The target is an FAD-binding FR-type domain-containing protein from Actinomycetes.

Target sequence: MSKRGNLLESTAKSTIRAVYSRSMALPPERDHCPQFSARVTAVTDLTPAFRRVTITASEISDVALMGPDEYVGLFMPPPGQGLQMPDYAGLNPRSTLSRIPEASRPDLRWYTVREHRAALAEIDIDIVSRGHDGPGARWITRVKPGDPVGLRFQTAPYGSAPDVGHHVLIADETGLPGVLEILSAHKSDPELRFSAIVEVPSEDHVLPGTREAGIAVVCRGGDDPGSALAAELGQQQLGRIDYGWVCAEAKTAALGRRFLVKECDVPRRQVMSSGFWKVGRARL

Starting minibinder sequence: MSKVIEEAVDLAEKAVDVEYENPKLSRRLRQQAAEILKKYFKEQGNSDETLEDLIYLFDFIMN

The two are predicted to dock like this:
């Protein structure tokens, strides 16, 4: 991209971001998102509905996570294919991903980093392995140690949070790993207080340590995403809230955001809300 | 900030004001703001692909 093209793009990005930041707390941005080829080294069942995937690449040793809830893009080759990584794109990795012929194009999905062992050049990610549809759900059933993958380190949305006060964390099973990481990272911080409410499909989706961390868990069973969460939020006595963090399926995330803004009077600019997935649609 | 950008900001703020009371109007206002921004930055030399990616990224975050 020409020097003039880079300046024009950067100016447009900053302006558009400024417009959107008036209505919500935005995740921080990386100037450059580390993106590289990697390899699966282990797959472990944590529960009947969650698998931990361990991934290695030498570049992982040099990545500094932006915060506890950082998420990565996972590039998953089609079945029986090697990995073909797209060219780097600073704004939208799908723009260069779409240039790869469909038959060899990897799928891209986003997952929270659970462990980052820089000395071993490894990360762990926890992936829902039952009850979901789509490329990630299909990939997690077939993945084996030795399989190639790609990684893109994106951002840690909790970086938008103030460093004091009462923080409310609302999620579903896809956001639960991020809730656990935020709570773990701040468990000894006297300036912060947390309330965490998580809706999962079933007890099989409750990760180890969830209730021990003080997370209010509700099961939706076969009901639509967000249905059990709505009832549980209405029963919470949260008091003053200084920051909201919502990561879930798009409709569930909208429900959590509405609750914080309209029922709890949290200013919109103090709520970070991200739809991690929507039925039939990939998260960016 | 140019008058064009200020218009887009005003539309985005109105969209936020009515987000829950009138979601259809809110969505139309956000779409209007996005079209204004795309037109403005396209006239500054940005590609359609770049502008669609930027609008998609931030619009997806809001939803």
């Amino acid at each position: 991209m020409s020097k003039r093209g880079n300046l024009l793009e950067s100016t447009a990005k900053s302006t558009i971001r400024a417009v959107y930041s008036r209505s919500m707390a935005l995740p921080p941005e990386r100037d450059h998102c580390p993106q590289f080829s990697a390899r699966v080294t282990a797959v472990t069942d944590l529960t009947p509905a969650f698998r931990r995937v361990t991934i290695t690449a030498s570049e992982i040793s040099d990545v500094a996570l932006m915060g506890p809830d950082e998420y990565v893009g996972l590039f998953m080759p089609p079945p029986g294919q090697g990995l073909q990584m797209p060219d780097y794109a600073g704004l939208n990795p799908r723009s260069t991903l779409s240039r790869i012929p469909e038959a060899s194009r990897p799928d891209l999905r986003w997952y929270t980093v659970r462990e980052h062992r820089a000395a071993l050049a490894e990360i762990d990610i926890d992936i829902v392995s039952r009850g979901h549809d789509g490329p990630g759900a299909r990939w997690i059933t077939r993945v084996k140690p030795g399989d190639p993958v790609g990684l893109r380190f994106q951002t840690a949305p909790y970086g938008s949070a103030p460093d004091v006060g009462h923080h409310v964390l609302i999620a579903d099973e896809t956001g639960l790993p991020g809730v656990l990481e935020i709570l773990s990272a701040h468990k000894s911080d006297p300036e912060l207080r947390f309330s965490a409410i998580v809706e999962v499909p079933s007890e099989d989706h409750v990760l180890p340590g969830t209730r021990e961390a003080g997370i209010a868990v509700v099961c939706r069973g076969g009901d639509d995403p967000g249905s059990a969460l709505a009832a549980e939020l209405g029963q919470q006595q949260l008091g003053r809230i200084d920051y909201g963090w919502v990561c879930a399926e798009a409709k569930t995330a909208a429900l959590g955001r509405r609750f914080l803004v309209k029922e709890c009077d949290v200013p919109r600019r103090q709520v970070m809300s991200s739809g991690f997935w929507k039925v039939g649609r990939a998260r960016l | 900030m140019s008058k064009v950008i200020e218009e887009a900001v005003d539309l985005a703020e109105k969209a936020v004001d009515v987000e829950y009371e009138n979601p259809k109007l809110s969505r139309r206002l956000r779409q209007q703001a996005a079209e204004i921004l795309k037109k403005y930055f396209k006239e500054q030399g940005n590609s359609d692909e770049t502008l669609e990616d930027l609008i998609y990224l931030f619009d997806f975050i809001m939803n």

Nothing here comes from binding experiments: the structures and outcomes are all predictions.

Trial 1 makes Y20S and G45E in the starting design, our initial template. The binder's Y20, in helix 1, rests against target R258 and K262 and hydrogen-bonds to the R258 backbone, while loop residue G45 grazes target L8. The variant ranks worse. Its placement on the target is uncertain, so contacts cannot explain why.

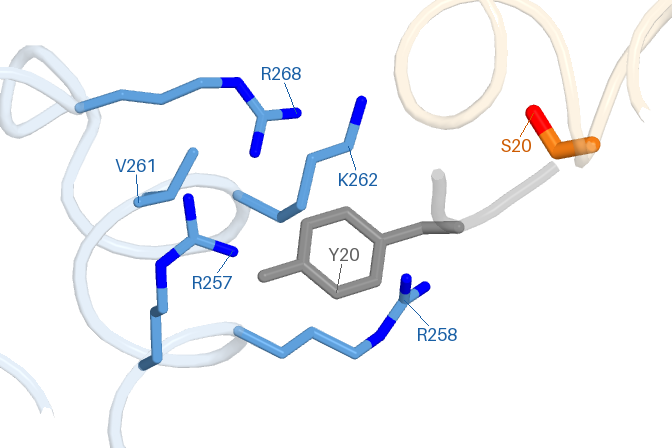
Y20S laid onto the template's pose near target R258 and K262, with the old side chain gray, the new one orange and target residues blue. Throughout, dashed lines are the polar contacts of just the one model drawn; the text counts only contacts that most of the models share.

Trial 2 combines Q44W in helix 2 with N46W in the following loop. Q44 brushes target R4 and L8; N46 lies against target L8 and hydrogen-bonds to the E9 backbone. The predicted effect is negative. No reliable pose emerges, leaving crowding by the bulky tryptophans as only a guess.

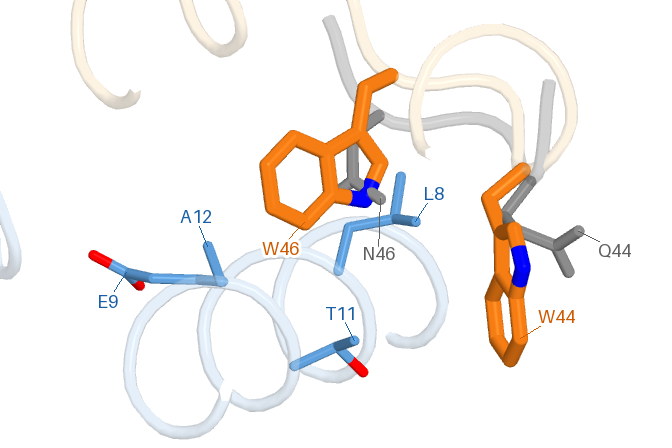
Q44W and N46W beside target L8, E9, T11 and A12.

Trial 3 pairs E19V with F41Y. In helix 1, E19 forms salt bridges with target R257 and R268; in helix 2, F41 covers target A12 and T15. This design ranks worse. It cannot be placed with confidence, and neither change can be blamed separately.

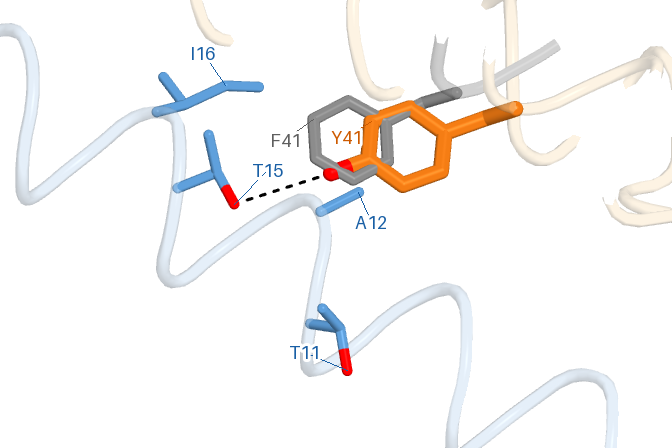
F41Y near target A12, T15 and I16.

Trial 4 makes V18I in helix 1 and D59L in helix 3. V18 has no lasting target contact, and D59 just reaches target Y20. The ranking hardly moves. I18 and L59 stay similarly peripheral, which probably explains the tolerance.

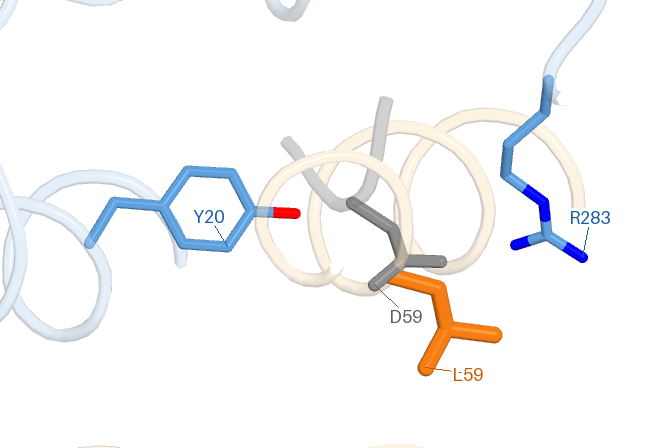
D59L with target Y20 and R283.

Trial 5 takes D59L alone, again replacing the aspartate that skims target Y20. The predicted effect is roughly neutral. L59 finds no steady partner, and elsewhere target R268 trades binder V16 and E19 for D17, apparently without net benefit.

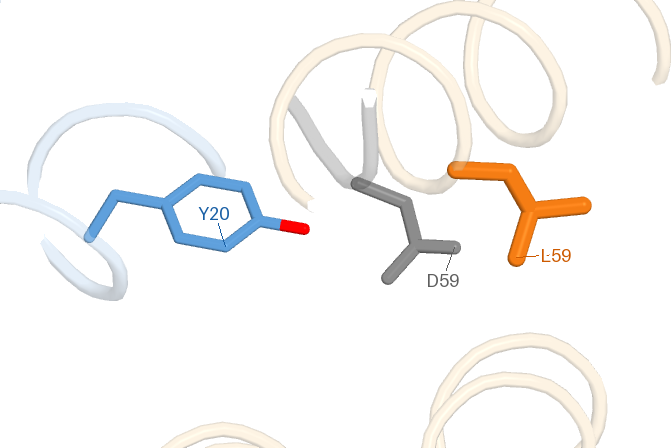
D59L beside target Y20.

Trial 6 puts an aromatic ring at the same lightly touching position, with D59F. It ranks about level with the template. Although the pose shifts, F59 still only grazes target Y20, suggesting that extra hydrophobic surface finds little to cover here.

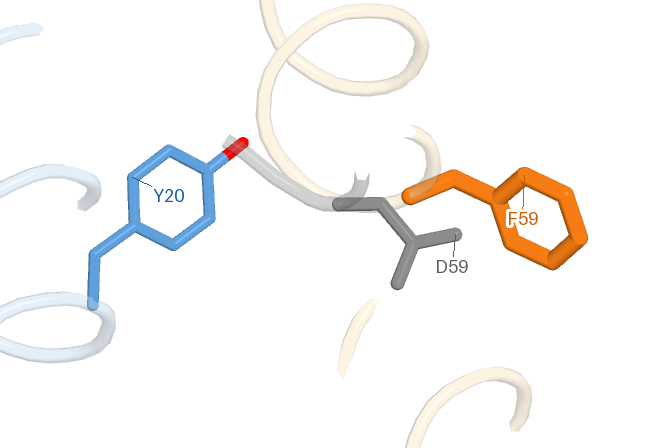
D59F beside target Y20.

Trial 7 combines N46L and M62F. N46 is the loop residue on target L8 and the E9 backbone, while M62, in helix 3, meets target Y20 and M24. The predicted effect is positive, and both changes enter the template. L46 lies against target L8 and E9, F62 spans target Y20, S23 and M24, and binder Q44 settles onto L8. Fuller nonpolar packing is a likely reason, though either change could be responsible.

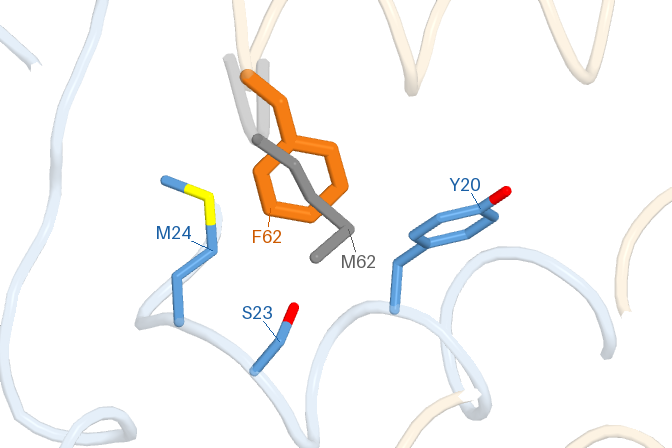
M62F with target Y20, S23 and M24.

Trial 8 makes E19A, removing the helix 1 glutamate that pairs with target R257 and R268. The design ranks better and becomes the template. A19 only brushes target A254, but its neighbors rearrange: binder D17 pairs with R268, V16 moves from R268 to R257, and binder Y20 gains A254. A small side chain may let the helix seat better while another acid takes over the charge pairing.

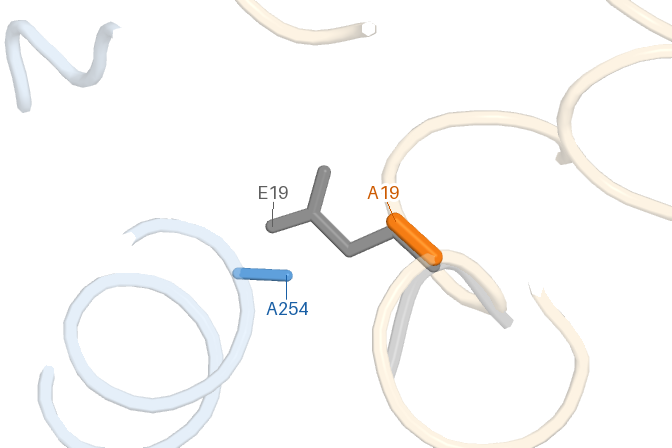
E19A near target A254, with the old binder laid onto the new pose.

Trial 9 introduces E21Q and F58R. E21, in helix 1, now forms a salt bridge with target R258; F58, in helix 3, sits among target K13, I16, R17, Y20 and L26. The predicted effect is strongly negative. Q21 scarcely reaches R258, and R58 retains only target Y20, to which it hydrogen-bonds. Arginine probably suits this partly nonpolar, partly basic patch poorly, but the lost salt bridge may also matter.

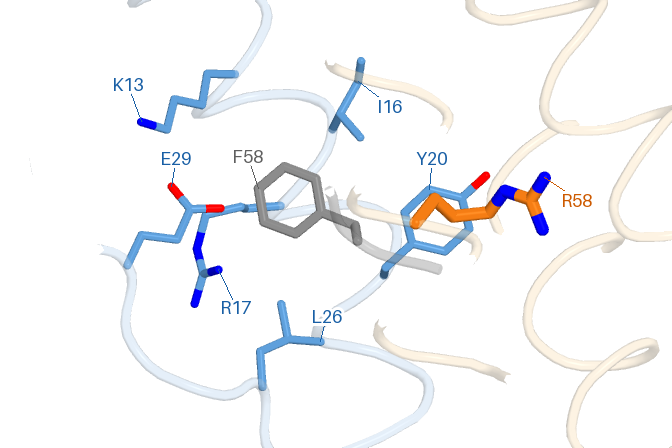
F58R among target K13, I16, R17 and Y20.

Trial 10 makes F60N and I61F in helix 3. Both old residues touch only lightly, F60 at target Y71, S274 and G275, and I61 at target M24 and S273. The variant ranks far better, so the template takes both changes. N60 has no stable partner, whereas F61 rests on target M24 and P27. The ring plausibly reaches nonpolar surface that isoleucine misses, although removing the underused F60 could contribute.

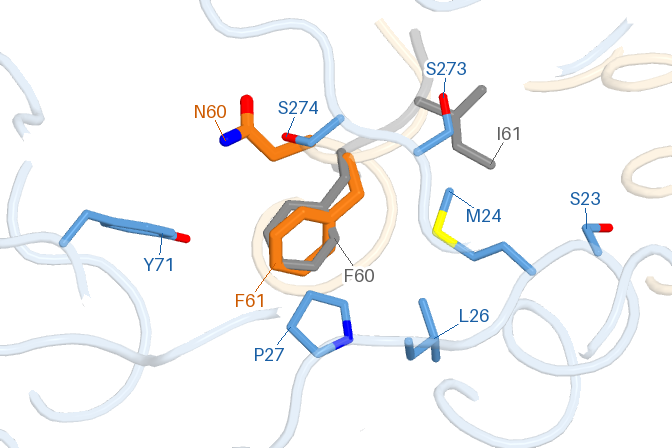
F60N and I61F with target M24, P27, Y71 and S273.

Trial 11 tests Y20E in the binder's helix 1, where the tyrosine now lies across target K251, A254, L255 and R258. The result ranks far worse. E20 forms a salt bridge with R258 but gives up the other partners. Charge pairing apparently cannot replace the ring's broad packing, even on a basic surface.

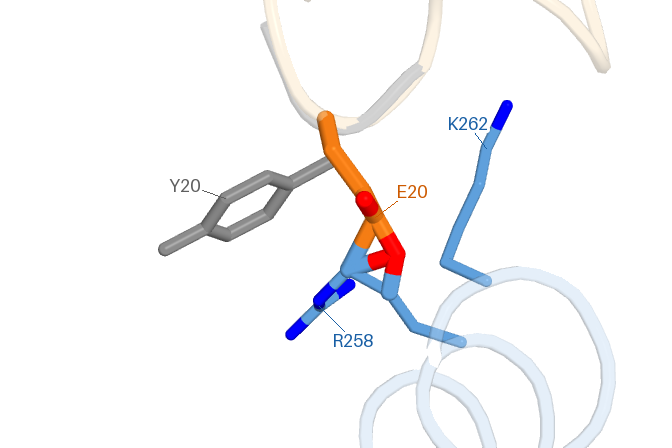
Y20E near target R258 and K262, with the old binder laid onto the new pose.

Trial 12 combines A12L in helix 1 with N60H in helix 3. Binder A12 skims target V19 and S23, and N60 has no consistent contact. The predicted effect is positive, and both are carried forward. L12 fits against target V19 and Y20, H60 just reaches target Y71, and binder E13 gains a backbone hydrogen bond with target S23. Leucine filling spare space is the likelier explanation, but it is not tested alone.

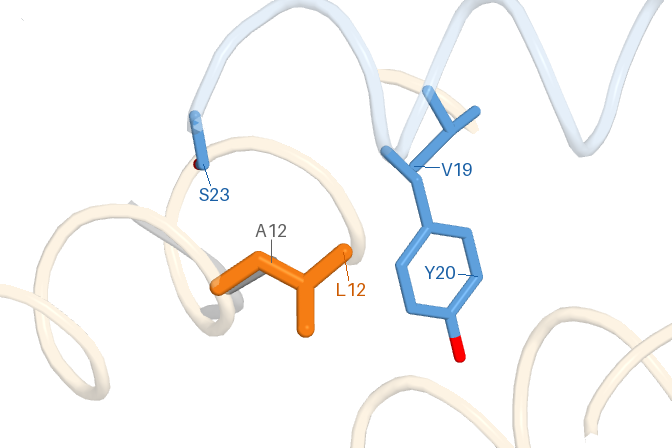
A12L beside target V19, Y20 and S23.

Trial 13 makes F58H and F62Q in helix 3. F58 contacts target K13, I16, R17, Y20 and E29, and F62 covers target Y20, S23 and M24. The pair ranks worse than the template. H58 keeps only I16, R17 and Y20, while Q62 makes just glancing contact with the former partners of F62. Either polar replacement may shield this surface less well than phenylalanine.

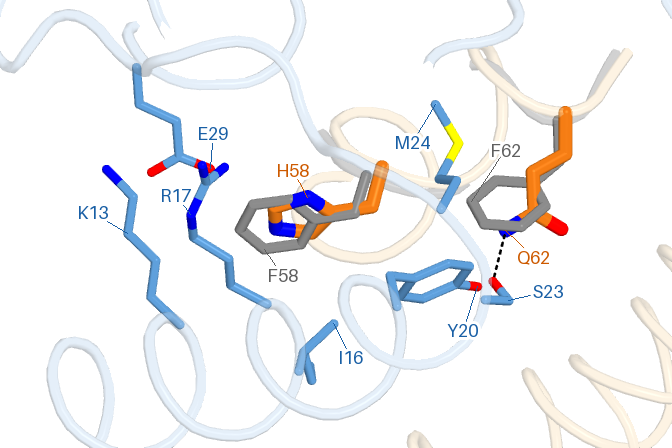
F58H and F62Q with target I16, R17, Y20 and M24.

Trial 14 pairs A34K with F62H. A34, in helix 2, grazes target Y20, and F62 again lies over target Y20, S23 and M24. The predicted effect is negative. K34 remains marginal, H62 loses S23, and binder L12 and I55 slip off target V19 and I16, respectively. The more polar ring may loosen the packing, though the lysine could share the blame.

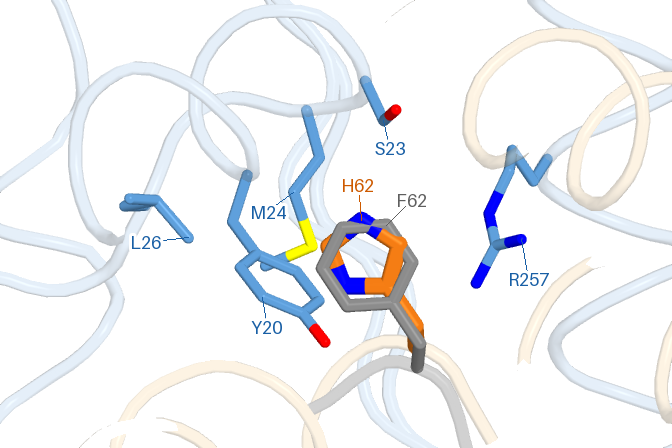
F62H near target Y20, S23 and M24.

The best design overall comes from trial 12 and carries A12L, E19A, N46L, F60H, I61F and M62F. It ranks far better than the start, and its interface is predicted with confidence.

Final sequence: MSKVIEEAVDLLEKAVDVAYENPKLSRRLRQQAAEILKKYFKEQGLSDETLEDLIYLFDHFFN

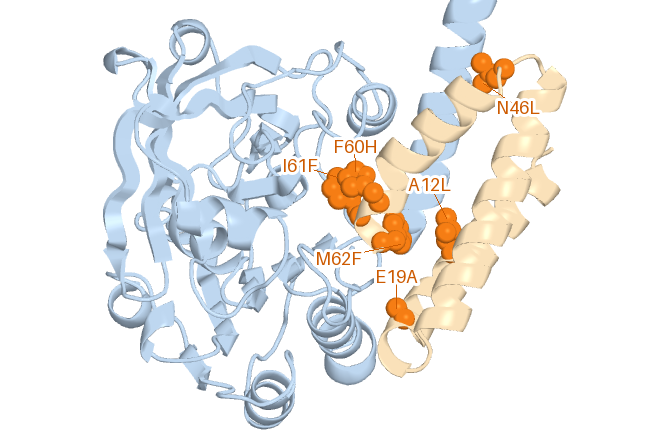
The final complex, with the target pale blue, the binder pale orange and side chains that differ from the start as orange spheres.

Against this target, the predictions favor hydrophobic coverage of its L8 to S23 helix and the loop beyond. Binder L46 meets target L8 and E9; binder F41, L54, I55 and F58 surround target I16; binder L12 covers target V19 and Y20; and binder F61 and F62 share target M24. Leucines at 12 and 46 and phenylalanines at 58, 61 and 62 are favored, with the caution that each is tested alongside another change. Position 59 seems indifferent to added hydrophobicity, and position 60 needs no phenylalanine.

At the target's basic patch, the predictions favor a broad ring such as tyrosine at binder position 20 and a small alanine at 19. Acidic neighbors supply the salt bridges, binder D17 with target K262 and R268, and binder E21 with target R258. The main thing to avoid is exchanging a well-packed aromatic ring for a polar or charged side chain, even when the replacement offers a new hydrogen bond or salt bridge.